Designing a minibinder against a bacterial DUF6974 domain-containing protein

This site on a bacterial DUF6974 domain-containing protein mixes hydrophobic and aromatic side chains with glutamates and arginines, spread over both helices and strands. The chemical problem is to cover the oily surface without leaving the neighbouring polar groups stripped of water and short of partners.

Target sequence: MPKPENLLMSYIVCDMLSKSDQTVAHDAWVYIIEEMSDRFKSAGATRQTVSQIWNREGTFKLGFMWEYKDEKAFVQCQSLFREAEVEFQKRTGIAWKITPTRGIVLTDMRF

Starting binder, 67 residues long: SRAAEEGVRLVRENAFLRRLFREMRPDIDRVVASGEAGRSPSFAYSREEIEIAQAVFERVGDAELAR

This is the structural model for those sequences.
């Protein structure tokens, strides 16, 4: 198997207090990232997914996965994330708990 | 802290992490100097990540990060 092309990934979970907040947060974040998409692409971000985490009853969580073409892209996206989060707060006022984690890719299998 | 100790150890052992932290350094320095660091949860660097990075920069040094 060839070495992984993408050596770093971010896995981010956001916790909210209600289903209404979860829906609003999802829609607002997606809108903001779409508006910034050319800038994220130019910085070297290659993929995002946004997931509703469904198997934790009594919670309202969104899962985010971000891929970058290299370590430079990860760094270049930092200011873009800060800008997106400012806009998110401005549009929604939602207080969400952001838990970011980062992984070094050890194996990248595609079927 | 224990996380910072582990971070320093991993960076010394892993060439990709040395490259990542070298690339991060100017941005981390700017964030710390501006007063943005550790004020709020973020998709960007967390407070814990900034603290680990600062320990790495102090204890590993530029020359070793460049290897």
């Amino acid at each position: 198997m060839p070495k992984p092309e993408n050596l770093l990934m971010s896995y981010i979970v956001c916790d909210m207090l209600s289903k209404s907040d979860q829906t609003v947060a999802h829609d607002a974040w997606v809108y903001i990232i779409e508006e910034m998409s050319d800038r994220f692409k130019s910085a070297g971000a290659t993929r995002q997914t946004v997931s509703q985490i469904w198997n934790r009853e009594g919670t309202f969580k969104l899962g985010f996965m971000w891929e970058y073409k290299d370590e430079k892209a990860f760094v270049q996206c930092q200011s873009l994330f800060r800008e997106a989060e400012v806009e998110f707060q401005k549009r929604t006022g939602i207080a969400w708990k952001i838990t970011p984690t980062r992984g070094i890719v050890l194996t990248d299998m595609r079927f | 802290s224990r996380a910072a100790e582990e971070g320093v150890r991993l960076v010394r052992e892993n060439a990709f992490l040395r490259r990542l932290f070298r690339e991060m350094r100017p941005d981390i320095d700017r964030v710390v100097a501006s007063g943005e660091a550790g004020r709020s949860p973020s998709f960007a660097y967390s407070r814990e990540e900034i603290e680990i990075a600062q320990a790495v920069f102090e204890r590993v040094g530029d020359a070793e990060l460049a290897r």

The binder meets the target through its second helix, the following loop and a glutamate in its third helix. All structures and binding effects here are computed, not measured, and may be mistaken. Each variant is built from, and compared with, the best design at that point, which I call the working design.

1. With Tyr45→Ser in place, the binder is predicted to fall far short of the working design. Tyr45, in the binder's loop, rests against target Phe74 and Gln78 and makes a backbone hydrogen bond to Gln78. The serine variant cannot be placed reliably on the target, so its contacts are unknown. Serine keeps the backbone groups but lacks the ring, which suggests that the loop depends on that bulk. Tyrosine stays.

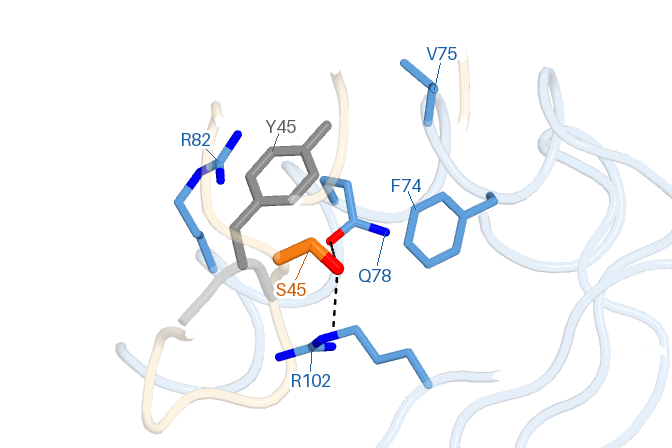
Binder Tyr45→Ser, with the old side chain in gray, the new one in orange, and target residues including Phe74 and Gln78 in blue. Dashes in these pictures mark polar contacts in a single prediction; the description keeps to bonds found in a majority of the models.

2. Predicted affinity for Glu23→Met/Asp27→Leu: a steep decline from the working design. In the binder's second helix, Glu23 lies against target Glu71, Lys72 and Val75, while Asp27 touches Val75 and forms a salt bridge with target Arg82. Met23 only grazes Glu71, and Leu27 keeps the Val75 contact but cannot pair with a charge. The added hydrophobicity seems to buy no new packing, although I cannot divide the blame between the replacements. Both are dropped.

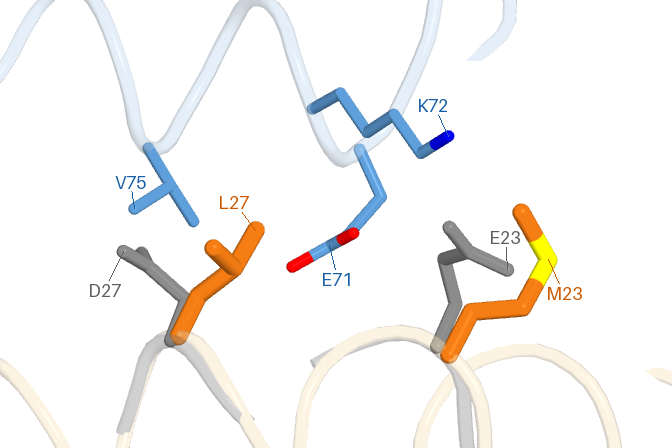
Glu23→Met/Asp27→Leu near target Glu71, Lys72 and Val75, with the old binder superimposed on the new pose.

3. I'd call Leu20→Gln a predicted loser for binding. Leu20, also in the second helix, sits against target Leu8, Glu71 and Phe74. Glutamine still reaches Leu8 and Glu71 and adds a hydrogen bond to the Glu71 backbone, but loses Phe74. That bond probably fails to repay the lost packing and the cost of taking an amide out of water. Leucine stays.

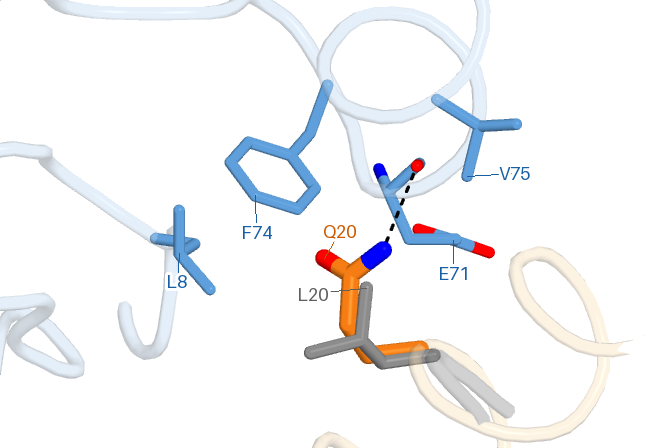
Binder Leu20→Gln among target Leu8, Glu71, Phe74 and Val75.

4. For the Val31→Leu/Ala44→Trp variant, computed affinity rises relative to the working design. In the binder's loop, Ala44 touches target Gln78 and makes a backbone hydrogen bond to Arg102. Tryptophan keeps these, extends to target Phe81 and Arg82, and adds a backbone hydrogen bond to Glu85. In the second helix, Val31 brushes Arg82, whereas Leu31 has no lasting target contact. Binder Asp27 loses its Val75 packing and Arg82 salt bridge, and binder Arg30 no longer sits near the like charge of Arg82.

A broad indole suits an aromatic neighbour and the flat face of an arginine, so I suspect the tryptophan, but this pair alone cannot prove it. Both replacements enter the working design.

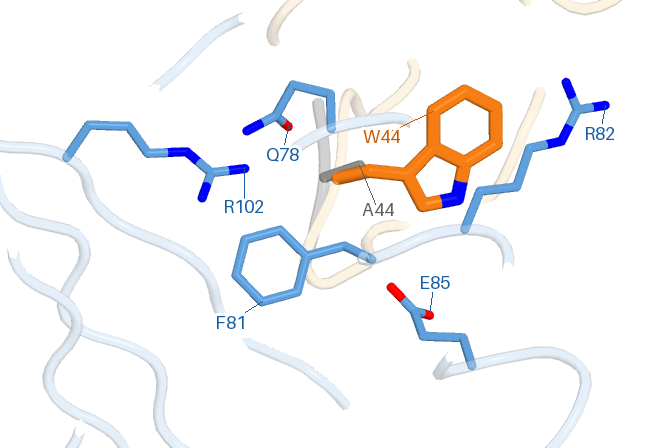
Binder Ala44→Trp beside target Gln78, Phe81, Arg82, Glu85 and Arg102.

5. The change is Glu36→Asp, and the modelled hold on the target is neither tighter nor looser. Either acid at this loop position forms a salt bridge with target Arg82, so the shorter reach appears sufficient. The working design keeps Glu36.

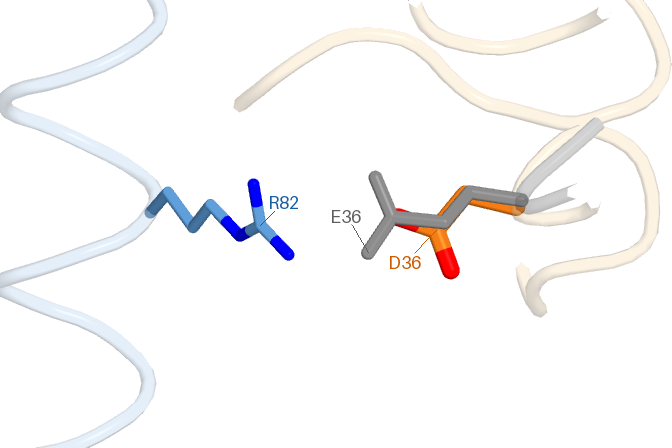
Binder Glu36→Asp next to target Arg82.

6. With Glu49→Asp in place, the binder is expected to match the working design. From the third helix, both side chains lie against target Arg102 and pair with its charge. The backbone hydrogen bond from binder Phe43 to Arg102 disappears, at no evident net cost. Glu49 is retained.

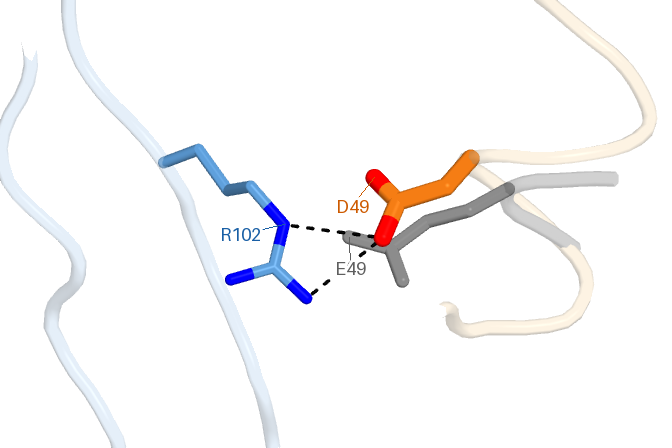
Binder Glu49→Asp next to target Arg102.

7. Predicted affinity for Phe43→Asn: a decline from the working design. Phe43 reaches from the binder's loop into a pocket formed by target Ile12, Cys14, Trp29, Phe64, Phe81, Glu85, Trp96 and Ile98. Of these, asparagine touches only Ile12 and Phe81, and its backbone bonds to target Gln78 and Arg102 instead of Glu85 and Arg102. Binder Glu36 also loses its salt bridge, and binder Trp44 and Tyr45 lose their backbone bonds to Glu85 and Gln78, respectively. A small polar group presumably leaves this largely nonpolar pocket underfilled and unsettles the loop. Phenylalanine stays.

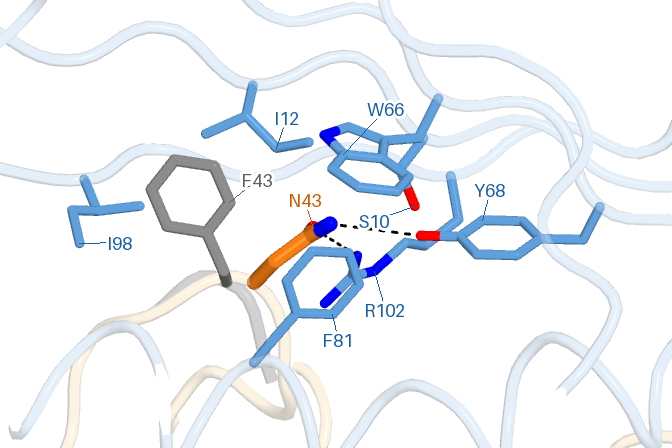
Binder Phe43→Asn with target residues including Ile12, Trp66, Phe81, Ile98 and Arg102.

8. I'd call Trp44→Lys/Tyr45→Arg a heavy loser for predicted binding. Between them, the binder's two loop aromatics cover target Gln78, Phe81 and Arg82. With the basic residues, no trustworthy bound arrangement emerges. Removing the rings and bringing positive charge near target Arg82 and Arg102 are both plausible causes, but neither replacement can be singled out. The aromatics remain.

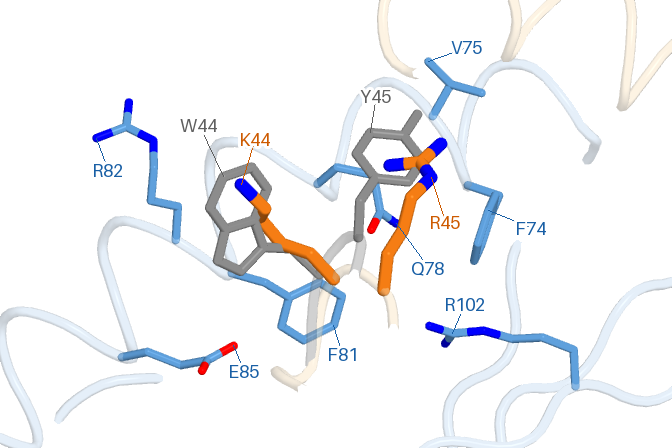
Binder Trp44→Lys/Tyr45→Arg with target residues including Gln78, Phe81, Arg82 and Arg102.

9. For the Phe16→Leu variant, modelled affinity rises above that of the working design. Phe16, in the second helix, contacts target Leu7, Leu8, Glu71 and Ile104, while leucine keeps just Leu7 and Ile104. The contacts alone do not explain the gain, though a smaller aliphatic group may fit more comfortably against these strand residues. Leu16 is carried forward.

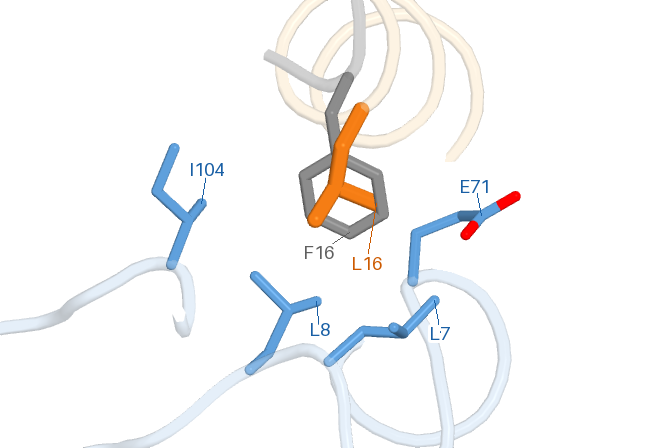
Binder Phe16→Leu against target Leu7, Leu8, Glu71 and Ile104.

10. The change is Ala15→Pro, and the predicted grip on the target is about the same. Neither residue makes a persistent target contact. Proline often disrupts helices, but may be tolerated here because it falls early in the second helix, where a backbone NH is less needed. The working design keeps Ala15.

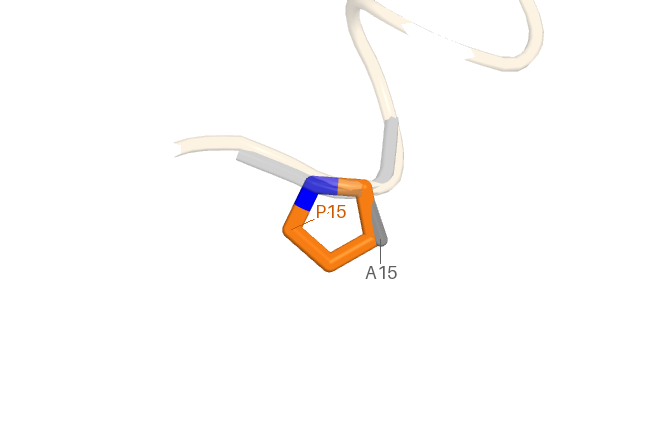
Binder Ala15→Pro, with no target residue close enough to draw.

11. With Ser40→Pro in place, the binder is predicted to outbind the working design. This loop position has no consistent contact with the target before or after, so the effect looks indirect. Binder Ser42 gains a backbone hydrogen bond to target Arg102. Meanwhile, the binder gives up the Glu36 salt bridge to Arg82, the Trp44 backbone bond to Glu85 and the packing of Glu49 against Arg102. Proline restricts backbone rotation, and my inference is that it holds the loop nearer its bound shape. Pro40 joins the working design.

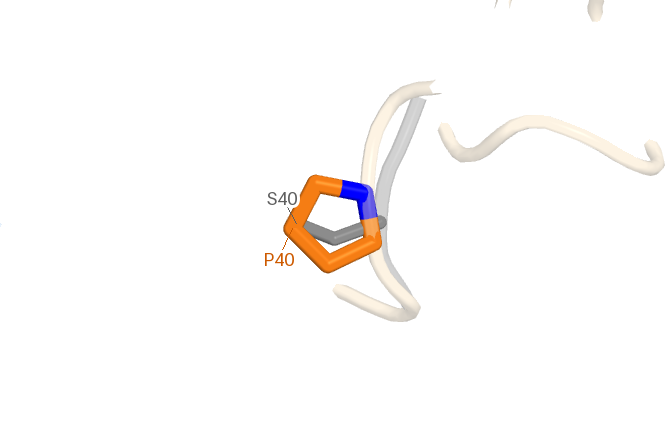
Binder Ser40→Pro, with no target residue near enough to show.

12. Computed affinity for Leu20→His: a large drop from the working design. Leucine contacts target Leu8, Glu71 and Phe74, but histidine keeps only Leu8. Further along the binder helix, Glu23 and Met24 lose target Val75, and in the loop Ser42 loses its backbone bond to Arg102. The Glu36 salt bridge and Glu49 packing return without rescuing the variant. As with glutamine, a more polar side chain seems poorly suited to this patch. Leu20 stays.

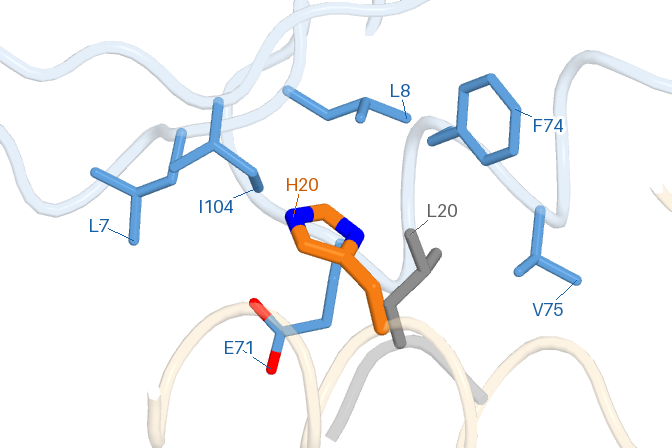
Binder Leu20→His with target residues including Leu8, Glu71, Phe74 and Val75.

13. I'd call Phe43→Leu a predicted loser by a wide margin. Leucine still touches target Ile12, Trp29, Phe81, Glu85 and Ile98, but misses Cys14, Phe64 and Trp96 and loses the backbone bond to Arg102. The neighbouring binder residues suffer too: Pro41 leaves target Pro100, Ser42 loses its Arg102 bond, and Trp44 leaves Phe81. The Glu36 salt bridge and Glu49 packing reappear. Hydrophobicity alone is apparently insufficient in a pocket that suits a long, flat ring. Phe43 is kept.

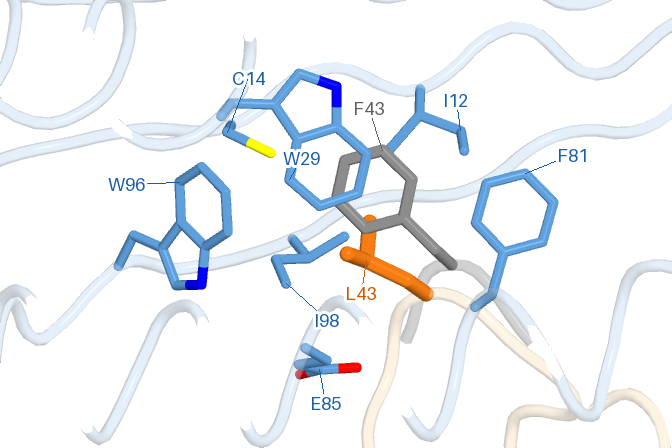
Binder Phe43→Leu among target Ile12, Cys14, Trp29, Phe81, Glu85, Trp96 and Ile98.

14. For the Asp27→Thr variant, expected affinity falls sharply relative to the working design. By now Asp27 only skims target Val75, whereas threonine settles against target Gln78. Binder Tyr45 and Ser42 lose their backbone bonds to Gln78 and Arg102, although the Glu36 salt bridge and Glu49 packing return. Threonine may disturb the loop's seating at Gln78, or the negative charge may matter near the target's arginines. The direct contacts hardly account for so large a loss. Asp27 stays.

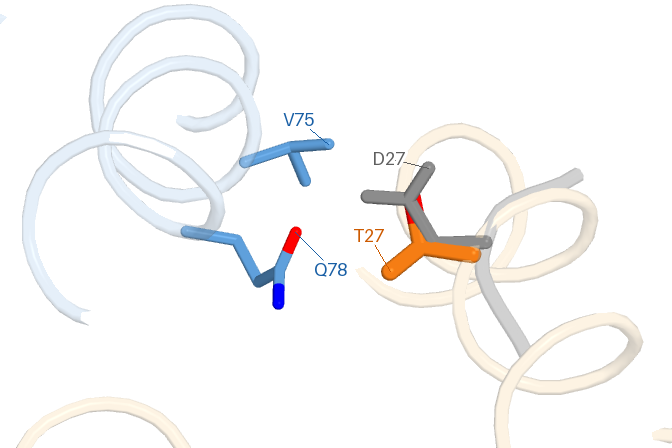
Binder Asp27→Thr near target Val75 and Gln78.

15. The change is Trp44→Ala, and the modelled hold on the target is looser. Alanine preserves the contact with target Gln78 and the backbone bond to Arg102, but cannot reach Phe81 or Arg82. Binder Ser42 loses its bond to Arg102, while Glu49 regains its packing there. Because Leu31 remains, this reversal isolates the tryptophan and supports a contribution from the indole itself. Trp44 is retained.

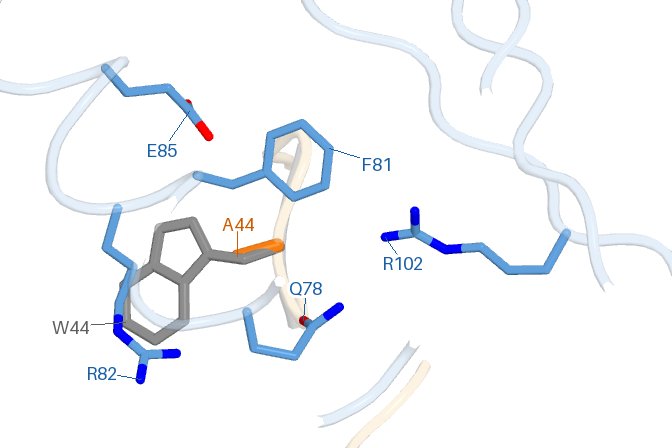
Binder Trp44→Ala beside target Gln78, Phe81, Arg82, Glu85 and Arg102.

16. With Leu20→His/Pro41→Val in place, the binder is predicted to underperform the working design badly. This time histidine keeps leucine's contacts with target Leu8, Glu71 and Phe74, while valine loses the loop proline's contact with target Pro100. Binder Ser42 and Tyr45 lose their backbone bonds to Arg102 and Gln78, and binder Arg39 approaches the like charge of target Arg82. Histidine alone is already very costly in variant 12, so valine's share is unknown. Neither is adopted.

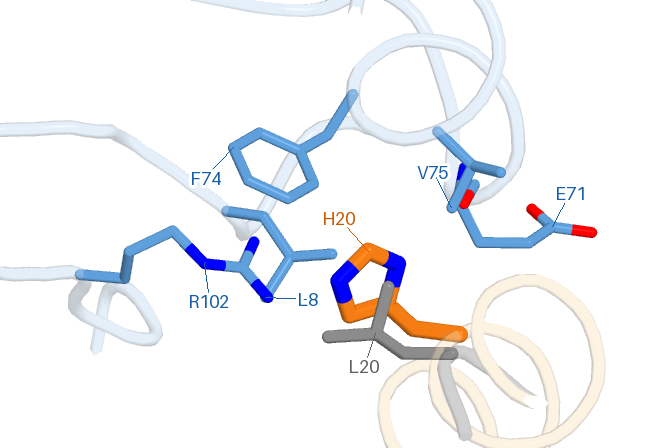
Binder Leu20→His with target Leu8, Glu71, Phe74, Val75 and Arg102.

The best design overall is variant 11, which carries Phe16→Leu/Val31→Leu/Ser40→Pro/Ala44→Trp. Its interface is modelled with confidence, and it is predicted to bind far better than the starting design.

Final sequence: SRAAEEGVRLVRENALLRRLFREMRPDIDRLVASGEAGRPPSFWYSREEIEIAQAVFERVGDAELAR

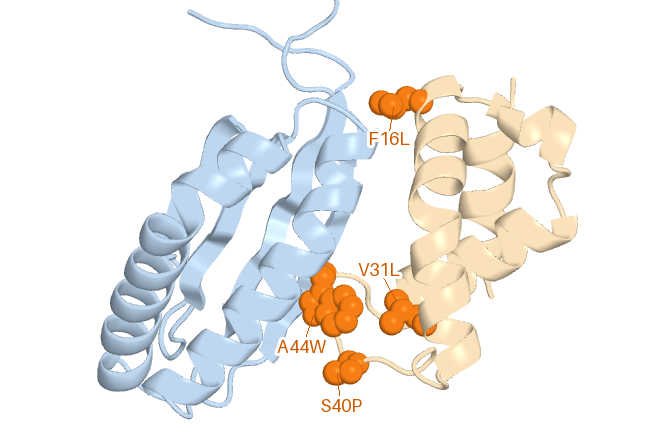
The whole final complex, with the target in pale blue, the binder in pale orange, and side chains that differ from the start as orange spheres.

For this target, the predictions favor a binder with a run of aromatics in its loop. Phe43 fills the pocket around target Trp29, Phe64 and Trp96, Trp44 covers target Phe81 and Arg82, and Tyr45 lies against target Gln78. Backbone hydrogen bonds to target Gln78, Glu85 and Arg102 give the polar groups partners, and proline at binder position 40 probably steadies the arrangement.

On the binder's second helix, they favor leucine at 16, against target Leu7 and Ile104, and at 20, against target Leu8 and Phe74. Asp27 is worth keeping, as is Glu23 on weaker evidence, while either acid serves at binder positions 36 and 49. The things to avoid are polar residues at 20, threonine at 27, making 23 and 27 hydrophobic together, and trading the loop's aromatics for smaller or positively charged side chains.